# Antibody substitutions against a DUF559 domain-containing protein

Target, a DUF559 domain-containing protein: MRANRRKNTGPEITLRRALREAGLSGYRLQWKVPGRPDIAYPGRKVAIFVNGCFWHMCPRCNLPLPRSNQDYWIPKLRRNKERDSEKREALEETGWTVITVWECEIRTEIEAVVGRIAHELDGRSKEL

Starting antibody Fv, with heavy (HC) and light (LC) chains each numbered sequentially: VH: QVQLVQSGAEVKKPGASVKVSCKGSGYRFKLHSMHWVRQAPGQRLEWIGEIKILINETKYNQKFKGRVTLTVDISASTAYMELSSLRSEDTAVYYCARLEFELSSAFDIWGQGTLVTVSS VL: DVVMTQSPLSLPVTPGEPASISCRSSQSLLYSDGNNRLNWYLQKPGQSPQLLIYGASNRASGVPDRFSGSGSGTDFTLKISRVEAEDVGVYYCMQTLHSPLTFGQGTKVEIK

The predicted pose of the binder on its target:
């Protein structure tokens, strides 16, 4: 599959709208750093990944593994989880704060997601 | 000191509308959803709906079947609940309440309540 | 709609004695983050409800340690280890996981 699977999803659009409304609109999209975070604040080194709950094995949703085709699905999901860890480690080694945001959180707790992001940005030497 | 201050008591006739205000102070108004709850005499608390102020999204209890409208004036830090086609069974104290996600989605701050009396 | 059922509905108590209130939900309130979306409120006579317990077991700021909550999933309990006169009022459980948000019937606690 193409690397451009990072198209604007409904949850990503909702999160960006919420960030703008909260006064946190100084982000960049598709910033060229390890993992290519969905949303980045490069000046403050805050990287945000918006993870789909199935593909990234969200610990909050506890979605069941597929009952059929497990020889296909288990390695694929495991590789995605490994990739997520590699991206986080690479960014953290260069001083970035990495925030993972799950689609279920955006759907149900958008204010909490924005508050968490704002807290990290406030602590990175910019007035909130 | 976080507080929610509501408009005063109202007396209405059946078929009329009422609009209750709720002014928030002491916190970042936009960053919390506002909820509305009512309590008829001797009855349990009943959820009316919510507005997610940050993204201007509303969700309503279907019991009210399009009779309720929730709005905000962000510059005034004020939320409004309008209930139309009033019936005598809408007589209740109406509360606004702030939802706090860090407290497991509890209502951590409540307004003082607004008595709405619907009588012929 | 998720039905919240409290027991008892009326609870006369002697000051200094313990009190216990049950709340049962018709659906699980355990959210994917491991926390229950179950909260307890006290409505004193003539006042707005005030938060006592959030997430089934956490005391809100300023709530005395004689109040404790327990339970998970569908069965929850609020306990007052030593009831004081200021504890009179109606206690409500509320769930905030399922739309519409719903409250229990209330438990009126009063001094015998």
């Amino acid at each position: 599959m193409r690397a451009n699977r990072r198209k604007n999803t409904g949850p990503e659009i909702t999160l960006r709208r919420a960030l703008r409304e909260a006064g946190l609109s100084g982000y960049r999209l598709q910033w060229k750093v390890p993992g290519r975070p969905d949303i980045a604040y490069p000046g403050r080194k805050v990287a945000i990944f918006v993870n789909g709950c199935f593909w990234h094995m969200c610990p909050r949703c506890n979605l069941p593994l597929p009952r059929s085709n497990q020889d296909y699905w288990i390695p694929k999901l495991r590789r995605n989880k490994e990739r997520d860890s590699e991206k986080r480690e690479a960014l953290e080694e260069t001083g970035w704060t990495v925030i993972t945001v799950w689609e279920c959180e955006i759907r149900t707790e958008i204010e909490a997601v924005v508050g968490r992001i704002a807290h990290e940005l406030d602590g990175r030497s910019k007035e909130l | 000191q976080v507080q929610l201050v509501q408009s005063g008591a109202e007396v209405k006739k059946p078929g009329a509308s009422v609009k209750v205000s709720c002014k928030g102070s002491g916190y970042r108004f936009k960053l919390h959803s506002m909820h509305w709850v009512r309590q008829a005499p001797g009855q349990r608390l009943e959820w009316i709906g919510e507005i997610k102020i940050l993204i201007n999204e509303t969700k309503y209890n279907q019991k009210f079947k399009g009779r309720v409208t929730l709005t905000v004036d962000i510059s005034a830090s004020t939320a409004y609940m309008e209930l139309s086609s009033l019936r005598s069974e809408d007589t209740a104290v109406y509360y606004c309440a702030r939802l706090e996600f860090e407290l497991s989605s509890a209502f951590d701050i409540w307004g003082q309540g607004t008595l709405v009396t619907v009588s012929s | 709609d998720v039905v919240m059922t409290q027991s008892p509905l009326s609870l006369p108590v002697t000051p200094g004695e313990p009190a216990s209130i049950s709340c049962r939900s018709s659906q699980s309130l355990l959210y994917s983050d491991g926390n229950n979306r179950l909260n307890w409120y006290l409505q004193k006579p003539g006042q707005s409800p005030q938060l006592l317990i959030y997430g089934a077991s956490n005391r809100a700021s300023g709530v005395p340690d004689r109040f404790s909550g327990s339970g998970s999933g569908t069965d929850f309990t609020l306990k007052i280890s030593r009831v004081e006169a200021e504890d009179v009022g109606v206690y409500y459980c509320m769930q905030t996981l399922h739309s519409p948000l719903t409250f229990g019937q209330g438990t009126k606690v009063e001094i015998k």

All structures and binding outcomes here are computer predictions, and none has been measured.

## Trial 1

Q: What happens on changing HC lysine 30 to arginine? The lysine lies against target Glu21, forming a salt bridge and a hydrogen bond to its backbone.

A: Predicted affinity falls, and the starting design remains the incumbent, the best so far. The variant cannot be placed reliably on the target. Since arginine keeps the charge, the size or geometry of the lysine tip may matter.

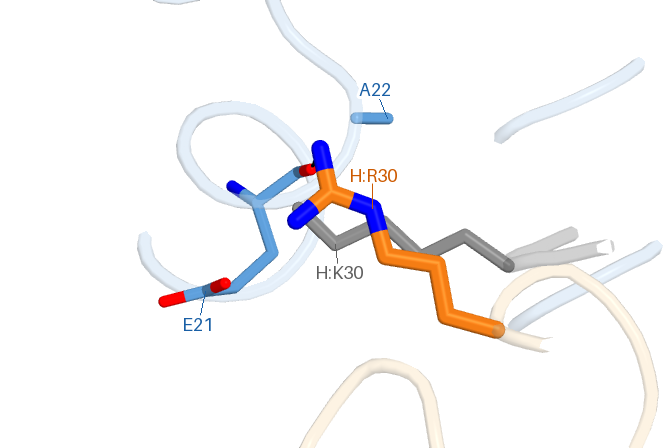
HC lysine 30 to arginine beside target Glu21 and Ala22, with the old side chain gray, the new one orange and target residues blue. Only one of the repeated predictions is pictured each time, with dashes for its possible hydrogen bonds; the text follows the consensus of the predictions, so the two can differ.

## Trial 2

Q: HC Leu54 nestles among target Ala18, Glu21, Ala22 and Val114. What comes of changing leucine 54 to phenylalanine?

A: The variant ranks lower than the incumbent. Its contacts are uncertain, but a rigid aromatic ring may be too bulky for this helical surface.

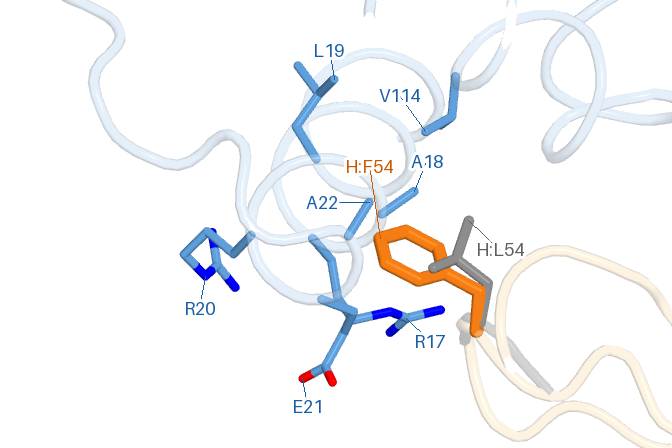
HC leucine 54 to phenylalanine, overlaid on the incumbent's pose near target Ala18, Glu21, Ala22 and Val114.

## Trial 3

Q: How does LC arginine 37 to tyrosine fare? The arginine forms a salt bridge with target Glu109.

A: This substitution is computed to be unfavorable. No dependable pose emerges, though losing the positive charge opposite Glu109 is a plausible cause.

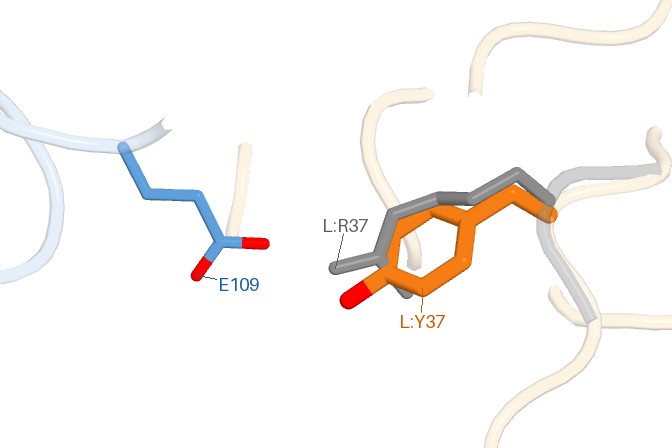
LC arginine 37 to tyrosine, overlaid on the incumbent's pose beside target Glu109.

## Trial 4

Q: HC Glu102, in CDR-H3, has no consistent contact with the target. What is the effect of glutamate 102 to leucine?

A: It is inferior by the score. The binding position is unresolved, and contacts offer no explanation. Trading this charge for a hydrophobic side chain brings no predicted benefit.

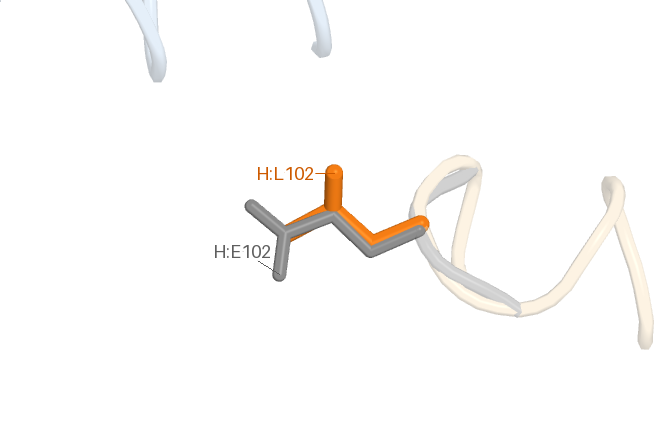
HC glutamate 102 to leucine, overlaid on the incumbent's pose, with no target residue near enough to draw.

## Trial 5

Q: What about LC aspartate 33 to tryptophan? This CDR-L1 aspartate also lacks a regular partner on the target.

A: The variant is predicted to bind more weakly. Where the tryptophan settles is unclear; its large ring might disturb the loop or crowd the nearby target surface.

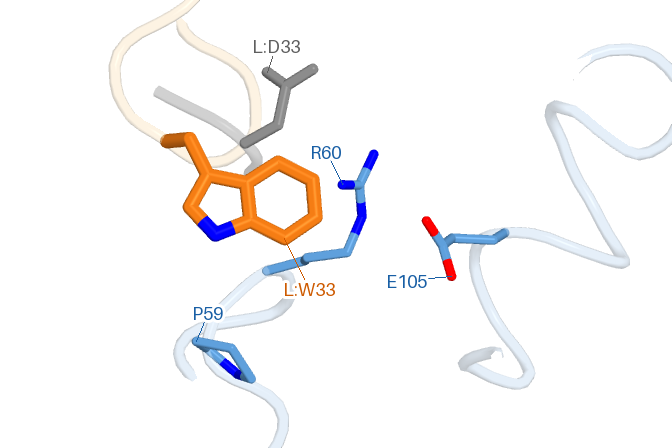
LC aspartate 33 to tryptophan, overlaid on the incumbent's pose near target Pro59, Arg60 and Glu105.

## Trial 6

Q: What follows from pairing HC lysine 30 to asparagine with LC serine 32 to aspartate? The lysine bonds with target Glu21, and the serine rests against target Arg60.

A: The pair ranks lower and yields no trustworthy pose. Asparagine cannot keep the salt bridge to Glu21, which may contribute, but the two substitutions cannot be judged separately.

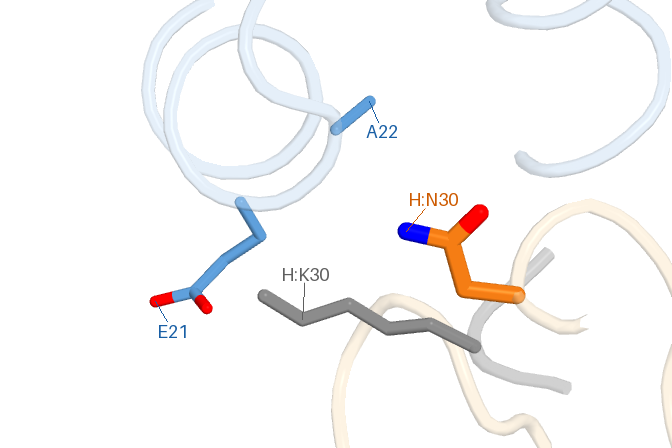
HC lysine 30 to asparagine, with target Glu21 and Ala22.

## Trial 7

Q: How does HC glutamate 102 to lysine compare with the incumbent, in which the glutamate has no lasting target contact?

A: Predicted affinity rises, and the design with HC Lys102 becomes the incumbent. The lysine has no lasting contact either, so direct contacts do not explain the gain. Longer-range attraction to an acidic stretch of the target, including Glu109, Glu111 and Glu120, is a possibility. That would fit the leucine result, where the negative charge goes but no positive one arrives.

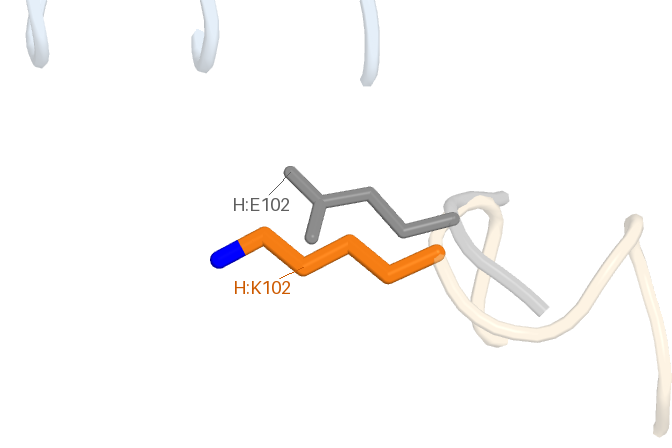
HC glutamate 102 to lysine, with no target residue near enough to draw.

## Trial 8

Q: In the new incumbent, LC Tyr31 leans on target Arg60 and hydrogen-bonds to it. What does tyrosine 31 to glutamate do?

A: Predicted affinity falls sharply, and the variant has no reliable placement. Glutamate could in principle pair with arginine, so the result suggests that the ring's packing and the hydroxyl's reach matter more here than opposite charge.

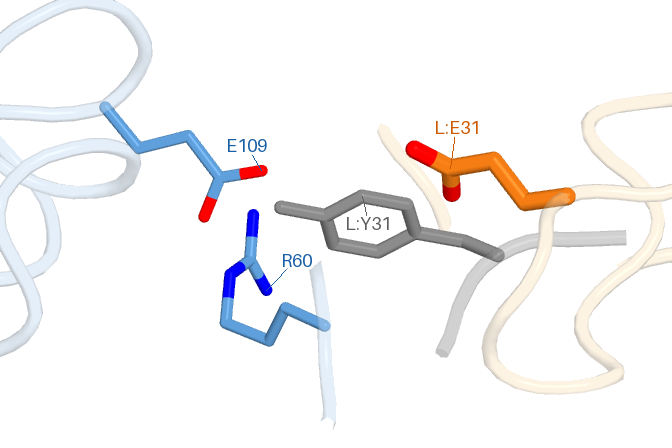
LC tyrosine 31 to glutamate, with target Arg60 and Glu109.

## Trial 9

Q: What is the result of HC lysine 52 to glutamate? The lysine forms a salt bridge with target Glu111, touches target Thr108 and hydrogen-bonds to that residue's backbone.

A: The variant ranks far lower. Its contacts cannot be established, but reversing the charge probably turns attraction to Glu111 into repulsion.

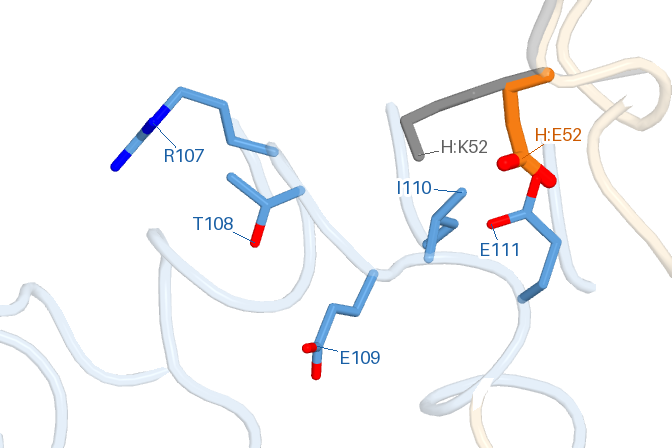
HC lysine 52 to glutamate, overlaid on the incumbent's pose beside target Arg107 through Glu111.

## Trial 10

Q: How do HC serine 33 to alanine and HC leucine 54 to alanine fare together? The serine grazes target Glu111, while the leucine sits against target Ala18, Glu21, Ala22 and Val114.

A: Together they are computed to be strongly unfavorable, with no clear binding position. Alanine would leave much of the leucine's space empty. Along with the phenylalanine result, this suggests that position 54 suits a medium-sized side chain, although losing the serine hydroxyl may also count.

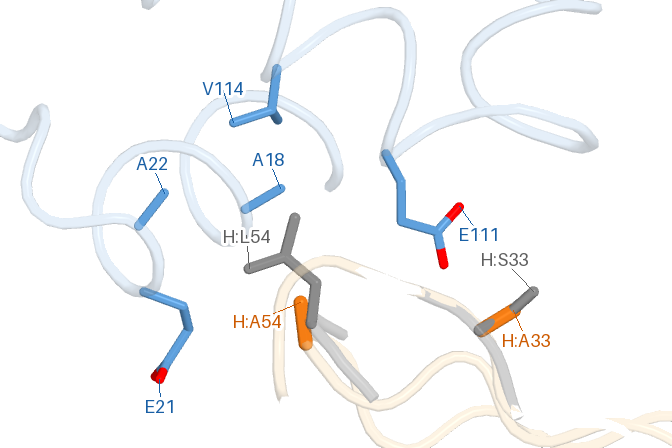
HC leucine 54 to alanine and serine 33 to alanine, overlaid on the incumbent's pose with target Ala18, Glu21, Ala22, Glu111 and Val114.

## Trial 11

Q: HC Arg28 only brushes target Ala22 in the incumbent. What happens with arginine 28 to tyrosine?

A: The design is predicted to bind much more weakly, and its pose is uncertain. So faint a contact does not account for so large a drop. The arginine's charge may matter, as may its ability to hydrogen-bond to the Ala22 backbone, seen in the starting design.

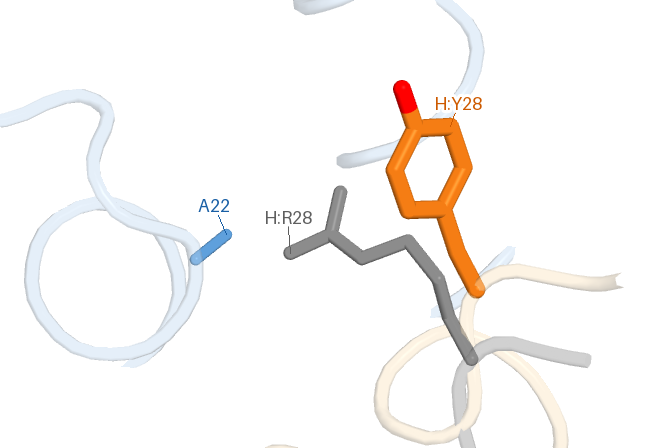
HC arginine 28 to tyrosine, with target Ala22.

## Trial 12

Q: Where does HC lysine 52 to histidine rank? It replaces the side chain that links to target Glu111 and the Thr108 backbone.

A: It is far inferior by the score, with no convincing pose. Histidine is shorter and mostly uncharged at neutral pH. Both replacements at this position point to a need for a positive charge that reaches Glu111.

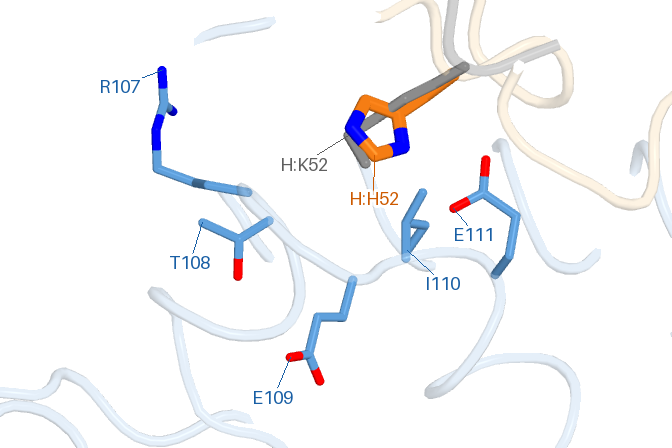
HC lysine 52 to histidine, with target Arg107 through Glu111.

## Trial 13

Q: What comes of LC serine 32 to tyrosine? The serine's only target contact is with Arg60.

A: The variant is predicted to bind more tightly, so LC Tyr32 joins HC Lys102 in the incumbent. The tyrosine lies against target Pro59 and Arg60 and hydrogen-bonds to target Glu105. Its ring likely covers loop surface that serine cannot reach, while carrying a hydroxyl out to the carboxylate. Elsewhere, HC Arg28 regains its hydrogen bond to the backbone of target Ala22.

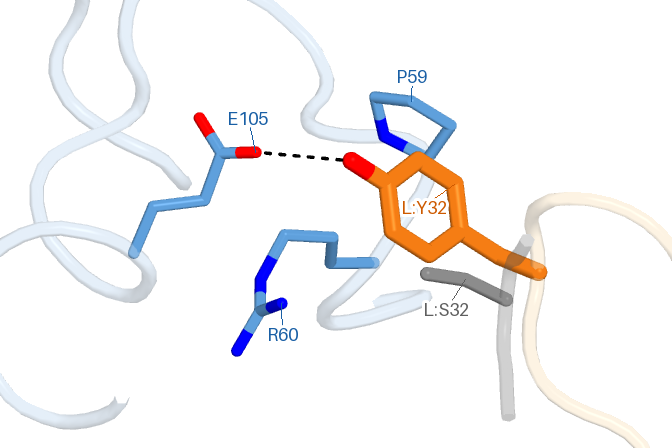
LC serine 32 to tyrosine, with target Pro59, Arg60 and Glu105.

## Trial 14

Q: What is the effect of HC leucine 31 to valine combined with HC phenylalanine 101 to tyrosine? The leucine touches target Ala22, and the phenylalanine rests on target Glu111 and Ala112.

A: The pair ranks higher, and both substitutions enter the incumbent. Each position keeps its partners, with HC Val31 adding target Ala118 and HC Tyr101 adding target Gly115.

The antibody also shifts on the target. HC Arg28 now meets target Leu24 and forms a salt bridge with target Asp122. HC Leu54 exchanges target Ala18 for Glu111, and HC Lys52 loses its hold on target Thr108. The gain may come from this reseating against the helical surface, and neither substitution can be credited alone.

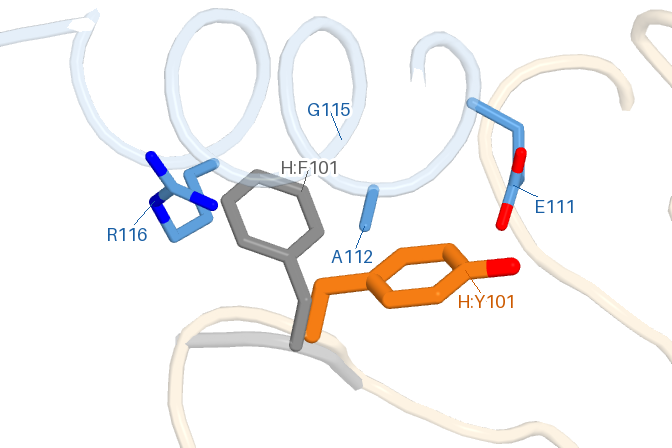
HC phenylalanine 101 to tyrosine, with the previous binder overlaid on the new pose beside target Glu111, Ala112, Gly115 and Arg116.

## The final design and what the target favors

The best design of the series is that of trial 14: VH: QVQLVQSGAEVKKPGASVKVSCKGSGYRFKVHSMHWVRQAPGQRLEWIGEIKILINETKYNQKFKGRVTLTVDISASTAYMELSSLRSEDTAVYYCARLEYKLSSAFDIWGQGTLVTVSS VL: DVVMTQSPLSLPVTPGEPASISCRSSQSLLYYDGNNRLNWYLQKPGQSPQLLIYGASNRASGVPDRFSGSGSGTDFTLKISRVEAEDVGVYYCMQTLHSPLTFGQGTKVEIK

It differs from the start at HC Val31, HC Tyr101, HC Lys102 and LC Tyr32. It ranks far higher than the starting design, and its interface is predicted with moderate confidence.

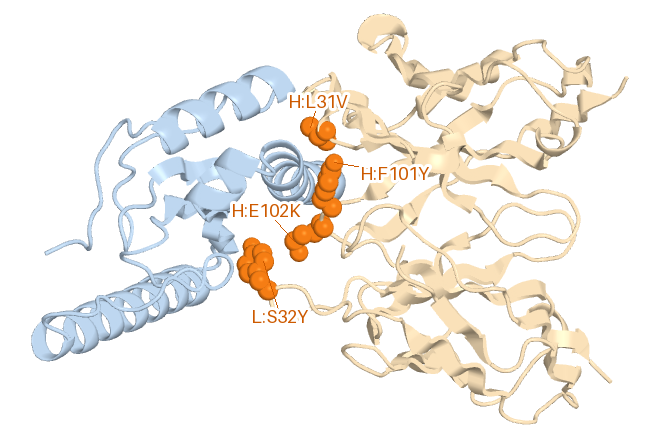
The final complex, with the target pale blue, the binder pale orange and the side chains that differ from the start as orange spheres.

The predictions favor positive side chains facing the target's acidic residues. In the final model, HC Arg28 pairs with target Asp122, HC Lys30 with Glu21, HC Lys52 with Glu111 and HC Lys102 with Glu120, although that last bridge is absent when the lysine first enters. Shape appears to count too, since lysine outranks arginine at HC 30.

On the target's helices, the predictions favor closely fitted packing. Modest aliphatic side chains, HC Val31 and Leu54, sit around target Ala22, Val114 and Ala118, while the ring of HC Tyr101 covers target Glu111, Ala112 and Gly115. HC Glu100, never varied here, adds a hydrogen bond to target His119.

Around the target's Pro59 and Arg60 loop, they favor aromatic rings that can also hydrogen-bond. LC Tyr31 bonds to target Arg60 and Glu109, and LC Tyr32 lies against target Pro59, Arg60 and Trp102 while bonding to Glu105.

The predictions argue against giving up the positive residues at HC 28, HC 52 or LC 37, putting glutamate at LC 31, or placing leucine at HC 102. They also disfavor extra bulk in the form of phenylalanine at HC 54 or tryptophan at LC 33, and shrinking HC 54 to alanine, at least alongside alanine at HC 33.